Minibinder design against a Terrisporobacter molybdopterin oxidoreductase

The target is a molybdopterin oxidoreductase from Terrisporobacter, and the sequence used here may be a single domain of it. The site spans strands, their neighboring loops and one face of a helix, mixing nonpolar side chains with polar and charged ones.

Target sequence: MKKIFTCIICPNGCEVEVELKNNIIDNIEGATCKKGKEYVIQEISNPQRNIATSVKVLNGDLDIVSVRLNKSISKSMIFDVMKEIKTLEVKAPVKIGDIIKSNILNLDVDVIATKNIDSI

Starting minibinder, 65 residues: GEDDFEKFMEKVAEMAEELAEKKRKRKKISEEDVEDFLKFVEEYAEDGDEEAVLVAMNMVELLLR

A model of the two together, with the target as the first chain:
Amino acid sequence: MKKIFTCIICPNGCEVEVELKNNIIDNIEGATCKKGKEYVIQEISNPQRNIATSVKVLNGDLDIVSVRLNKSISKSMIFDVMKEIKTLEVKAPVKIGDIIKSNILNLDVDVIATKNIDSI
Amino acid sequence: GEDDFEKFMEKVAEMAEELAEKKRKRKKISEEDVEDFLKFVEEYAEDGDEEAVLVAMNMVELLLR
Repeated sequence: MKKIFTCIICPNGCEVEVELKNNIIDNIEGATCKKGKEYVIQEISNPQRNIATSVKVLNGDLDIVSVRLNKSISKSMIFDVMKEIKTLEVKAPVKIGDIIKSNILNLDVDVIATKNIDSI
Repeated sequence: GEDDFEKFMEKVAEMAEELAEKKRKRKKISEEDVEDFLKFVEEYAEDGDEEAVLVAMNMVELLLR
């Protein structure tokens, strides 16, 4: 099975082709540097993602506020993290940088507001 | 990849804010209002990224409540 990745380590944007056999990397082509190979290996074995989503706002100009995580998490944790985020509510006013939830699921990751929401 | 995911999330957050503003002005949103959002999410889902779809759909679910 072959997958193609675009390396994000440098401006070159190398396309890296990876061949997998039995979920094991068999071949890597196209990478011009060691960091590009390391990026692809991590993306295959333990993908990391930073998410942006919305949280319910009470008594605000808008019903939702944009939030993001202050650190990336394992892609495998996204379902659990979203399950927790769906329960959150915040009262207006909300300021950029406000910590909506500290240390979500004991991951040492905070959910932070990325927009200001005024109260009504 | 990681970069595509972040770009998708940023765009979806913008679209959700636009829908929230429409809801504030009109006091509700319709199926037509969310159609562009759903189409954009559906196009990304063709890559099979269930986690991205879950995160995106949370935003619309909050607005429809």

The binder meets the site mainly through its first and third helices. In helix 1, F5 rests against target R49, I51 and I78, and K23 pairs with target D63. In helix 3, L54 and V55 touch target M82, while L62 and L63 reach target I64. Both chains have a V55 and an L62.

All structures and binding outcomes here are computer predictions, not measurements. Each mutant is made from and compared with the baseline, the best design up to that point.

L54Y, in helix 3, is predicted to strengthen binding. Leucine and tyrosine both lie against target F79 and M82, but the aromatic ring probably offers a broader surface to that phenyl ring and methionine. The gain comes even though binder V55 loses contact with target T53, and binder N58 loses its hydrogen bonds to target T53 and the S54 backbone. This mutant becomes the baseline.

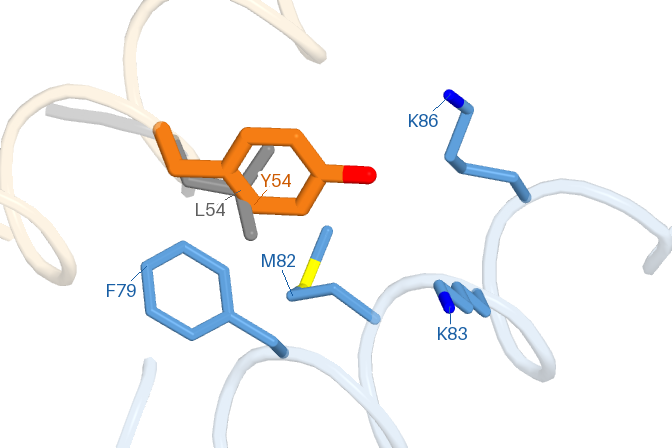
L54Y beside target F79, M82, K83 and K86, with the old side chain in gray, the new one in orange and target residues in blue. Here and below, any dashes link polar atoms that lie close in one sampled model; the text follows the consensus of the predictions, so the two can differ.

With E2N, near the start of helix 1, the modelled interaction stays about the same. The glutamate only grazes the target, whereas the asparagine sits against target R49 and hydrogen bonds to the N50 backbone. Binder F5 and E6 also pick up contacts with target N50. These additions bring no clear benefit, and the baseline keeps E2.

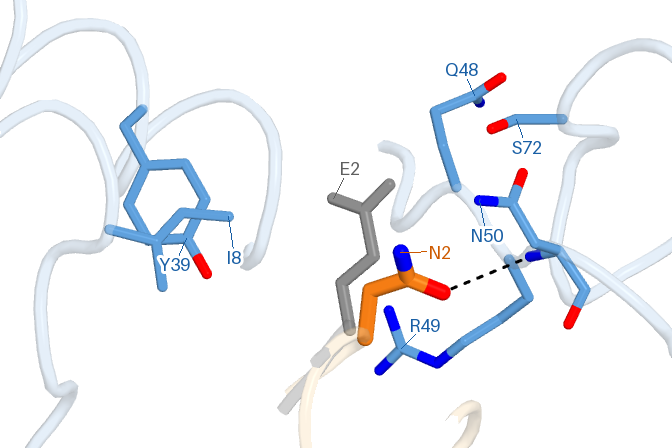
E2N with target I8, Y39, Q48, R49, N50 and S72.

E50D, in helix 3, leaves predicted binding essentially unchanged. Both acidic side chains merely brush target F79, so shortening this one seems to cost little. The replacement is not kept.

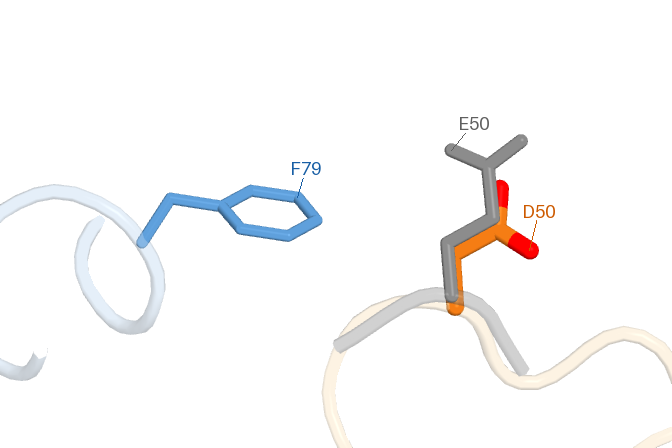
E50D next to target F79.

The helix 1 mutant E6R is predicted to bind about as well as the baseline, which stands. Glutamate has marginal contact with target N50 and R68, and arginine finds no lasting partner. A position so loosely engaged can apparently absorb a charge reversal.

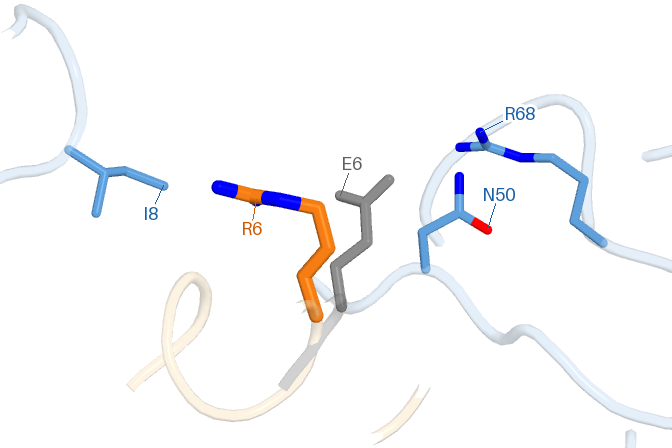
E6R with target I8, N50 and R68.

E6Q+V55K, spanning helices 1 and 3, makes the modelled interaction much weaker and is discarded. The binder can no longer be placed reliably, so its new contacts are unknown. Binder V55 normally rests on target M82, and burying a charged lysine there is a plausible cause, although this pair does not separate it from E6Q.

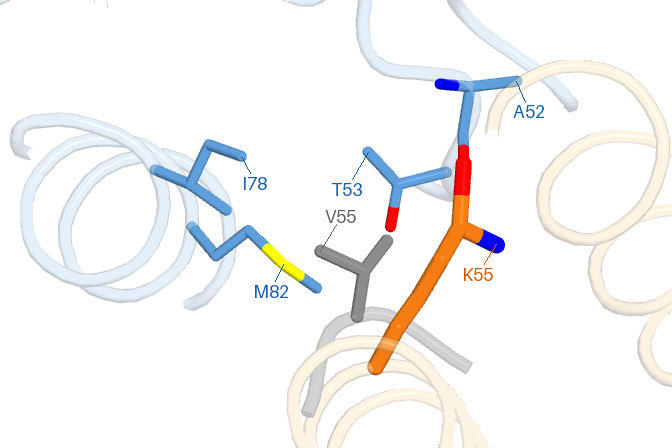
V55K among target A52, T53, I78 and M82.

E21W, further along helix 1, has little effect on predicted binding. Tryptophan leans on target L62 just as glutamate does, and its large ring finds no additional partner. Binder R24 gains contact with target D61, while binder E17 loses its hydrogen bond to target S66. The baseline retains E21.

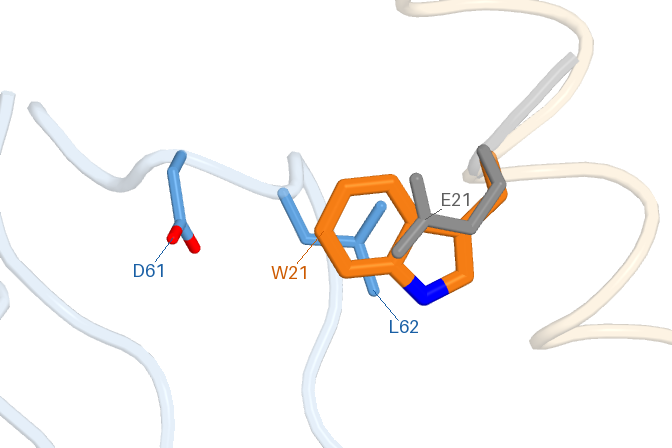
E21W beside target D61 and L62.

G1Q+V55W is predicted to weaken binding greatly, and neither replacement is kept. In the baseline, the terminal G1 hardly reaches target E43 and R49, while binder V55 sits against target M82. The mutant has no dependable bound arrangement. Tryptophan may be too bulky for the space valine occupies, but its effect is not isolated.

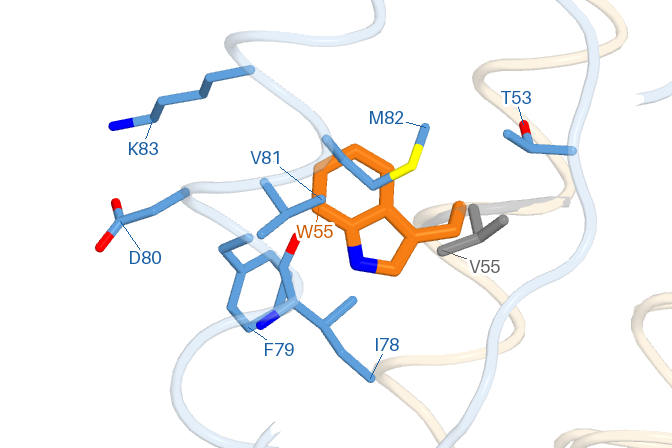
V55W laid onto the earlier design's pose, with target T53 and I78 through K83.

With E6D, the modelled interaction holds about level. The shorter acid keeps a faint contact with target N50 and no longer reaches target R68. As with arginine, little seems to depend on this side chain, and E6 stays.

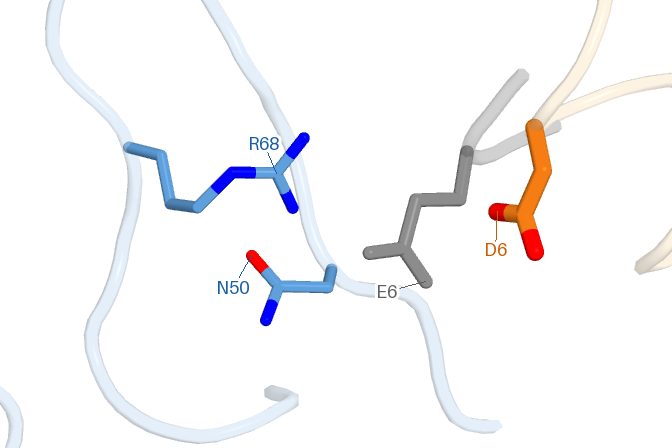
E6D near target N50 and R68.

E50V makes no appreciable difference to predicted binding. Valine settles against target F79, which glutamate only skims. A nonpolar group suits that ring chemically, but the closer contact yields no evident gain, and the baseline is unchanged.

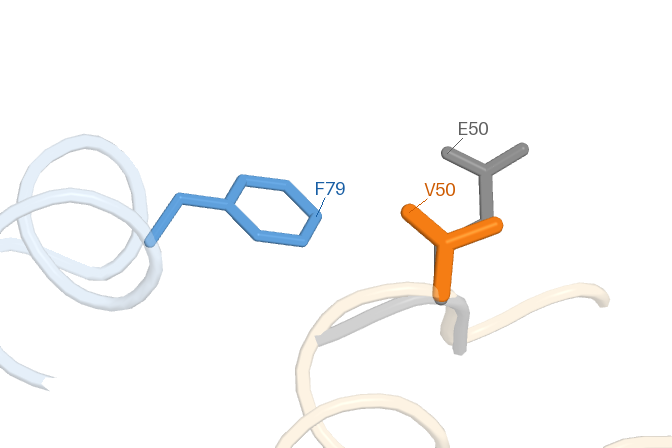
E50V beside target F79.

For R24K+G48Q, the modelled interaction is much as before. In helix 1, arginine's contact with target L62 gives way to a lysine that lies along target D61 and hydrogen bonds to its backbone, perhaps an even trade. Binder loop position 48 has no stable target contact with either residue, and binder F5 loses touch with target I51. Neither replacement carries forward.

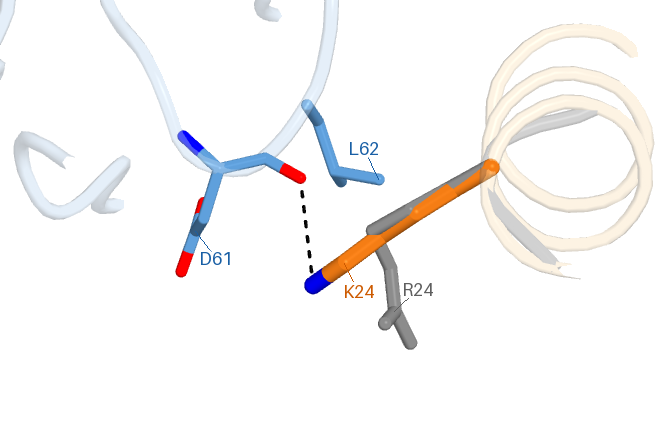
R24K with target D61 and L62.

With K23N, in helix 1, the modelled interaction gets weaker. Lysine forms a salt bridge with target D63, which the shorter, neutral asparagine scarcely reaches. Losing that charge pair is the likely cause, though binder F5 also leaves target I51 and binder R24 gains target D61. K23 stays.

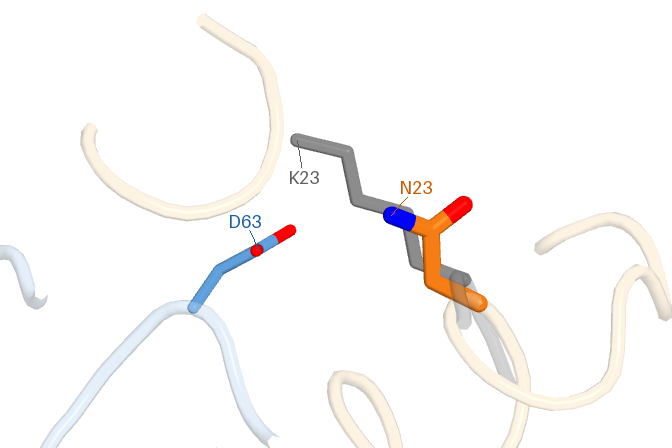
K23N next to target D63.

V55R is predicted to weaken binding sharply and is dropped. Valine's nonpolar contact with target M82 is replaced by a complex too uncertain to interpret. Here position 55 changes alone, which suggests that it cannot house a long, charged side chain and supports the suspicion about V55K.

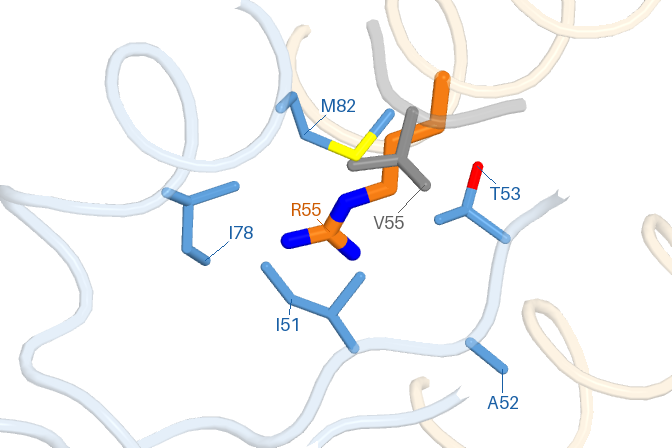
V55R among target I51, A52, T53, I78 and M82.

E50N leaves the modelled interaction about where it is, and the baseline keeps E50. Asparagine, like glutamate, makes only glancing contact with target F79. Acidic, nonpolar and neutral polar residues all fare alike here, as expected at the rim of an interface.

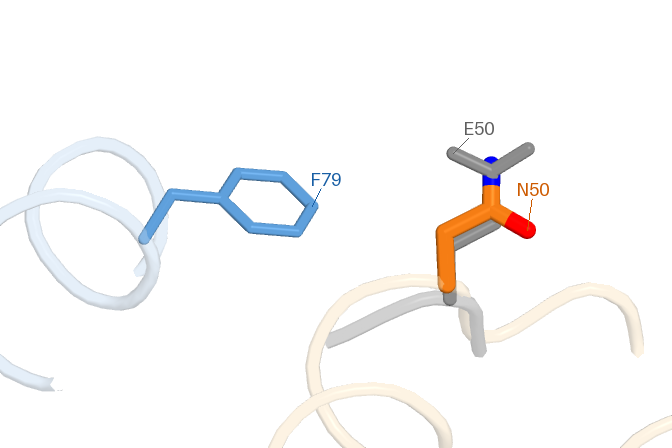
E50N near target F79.

D3V+L63M produces no clear shift in predicted binding and is not adopted. In helix 1, valine is as loosely associated with target I8 as aspartate is. In helix 3, methionine preserves leucine's nonpolar contact with target I64. Binder E2 gains contacts with target Y39 and R49, and binder F5 with target K75, without apparent benefit.

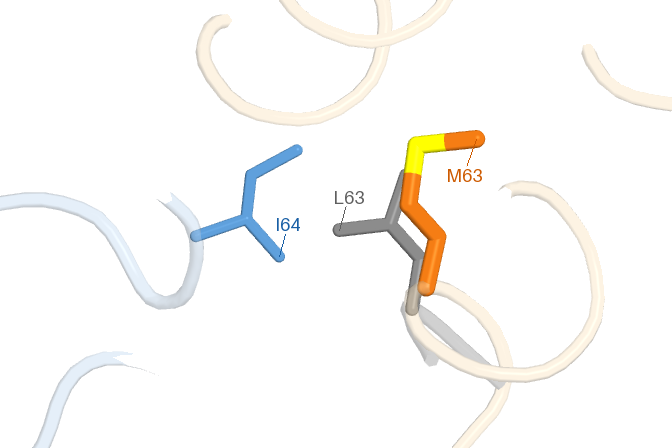
L63M beside target I64.

L62F, in the binder's helix 3, is predicted to weaken binding. Leucine fits against target S54, V55, K56 and I64. Phenylalanine keeps most of these but exchanges target S54 for K86, and binder E61 gains a salt bridge to that same lysine. The rigid ring may fit this strand surface less well than a branched aliphatic chain. The baseline keeps leucine.

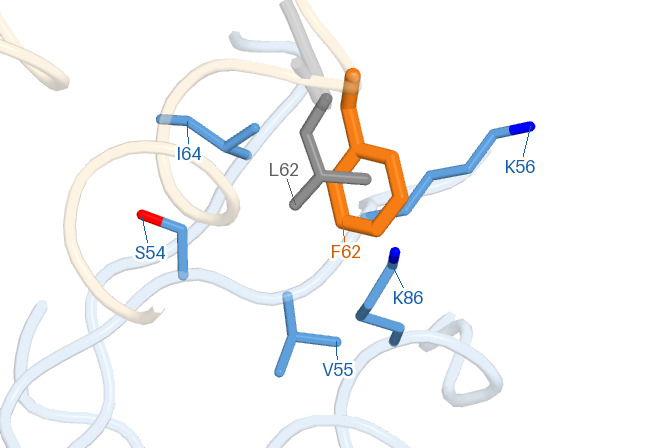
Binder L62F with target S54, V55, K56, I64 and K86.

With F5W, in helix 1, the modelled interaction gets stronger. Tryptophan keeps target R49 and I78, trades I51 for K75, and hydrogen bonds to the target N50 backbone. Its larger ring and its NH donor may both suit this partly polar patch. Binder E2 also gains contacts with target Y39 and R49, and binder M9 with target I51. F5W joins L54Y in the baseline.

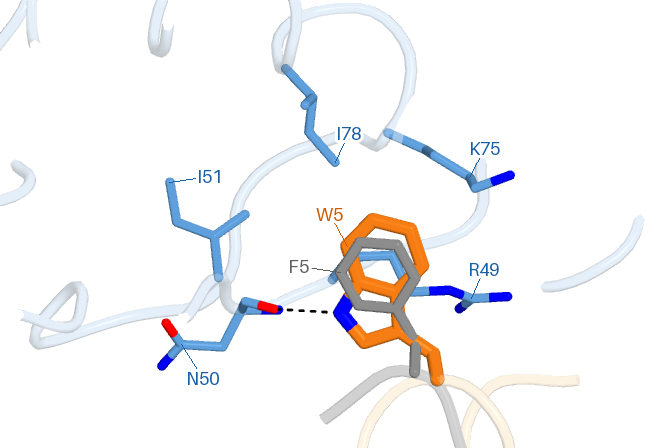
F5W among target R49, N50, I51, K75 and I78.

E2N+V55I is predicted to strengthen binding, and both replacements enter the baseline. Binder E2 touches target I8 and R49 and hydrogen bonds to Y39, but lies near the like charge of target E43. Asparagine removes that possible repulsion, contacts target Q48 and R49, and hydrogen bonds to the N50 backbone. Isoleucine, one carbon larger than valine, keeps target M82 and exchanges I51 for T53.

Binder W5 and E6 now rest on target N50, though W5 loses its hydrogen bond there and its contact with target K75. E2N alone makes no clear difference in the earlier baseline and V55I is never tested alone, so the gain could come from either or from the combination.

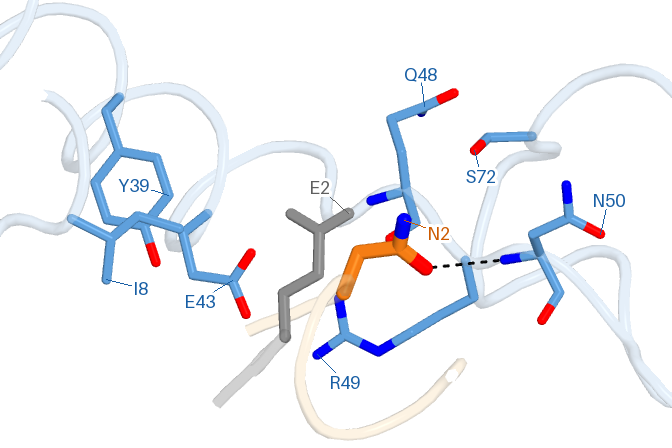
E2N with target I8, Y39, E43, Q48, R49, N50 and S72.

G1S+W5F makes the modelled interaction weaker and is not kept. Serine, like glycine, hardly engages the target. Phenylalanine touches the same target R49, N50 and I78 as tryptophan, so its partners do not explain the decline. Elsewhere some contacts form and others break, including a backbone hydrogen bond between binder L62 and target K56. Given the earlier F5W result, the smaller ring is the likelier cause, though G1S cannot be excluded.

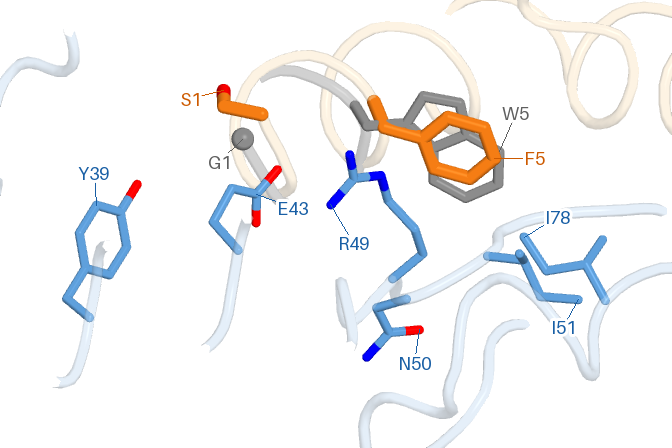
G1S+W5F with target Y39, E43, R49, N50, I51 and I78.

The best design overall is E2N+F5W+L54Y+V55I. Its modelled interaction is much stronger than that of the starting binder, and its interface is predicted with confidence.

Final sequence: GNDDWEKFMEKVAEMAEELAEKKRKRKKISEEDVEDFLKFVEEYAEDGDEEAVYIAMNMVELLLR

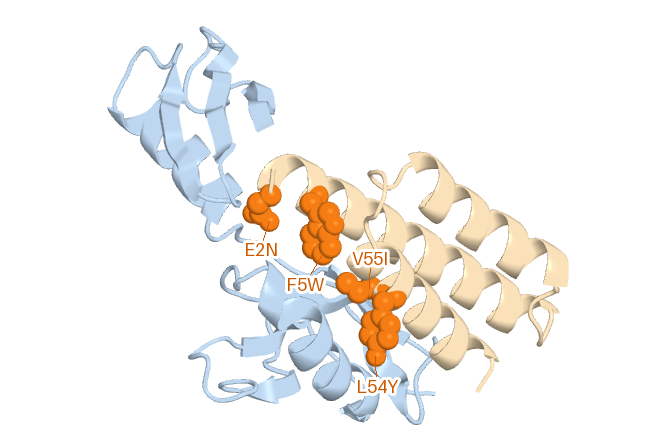
The whole final complex, with the target in pale blue, the binder in pale orange and the side chains that differ from the start as orange spheres.

Against this target, the predictions favor large aromatic side chains at two binder positions: tryptophan at 5, against target R49, N50 and I78, and tyrosine at 54, against target F79 and M82. They favor a compact, branched nonpolar residue at binder position 55, beside target M82, with isoleucine doing best when paired with asparagine at binder position 2. Binder position 62 suits leucine on the target's strands, and position 23 suits a positive side chain long enough to reach target D63.

The changes to avoid in the binder are long charged residues at 55, probably very bulky ones there too, phenylalanine at 62, and loss of the charge at 23. The replacements tried at binder positions 3, 21, 24, 48, 50 and 63, and the single replacements at 6, leave predicted binding about the same, even where they add contacts.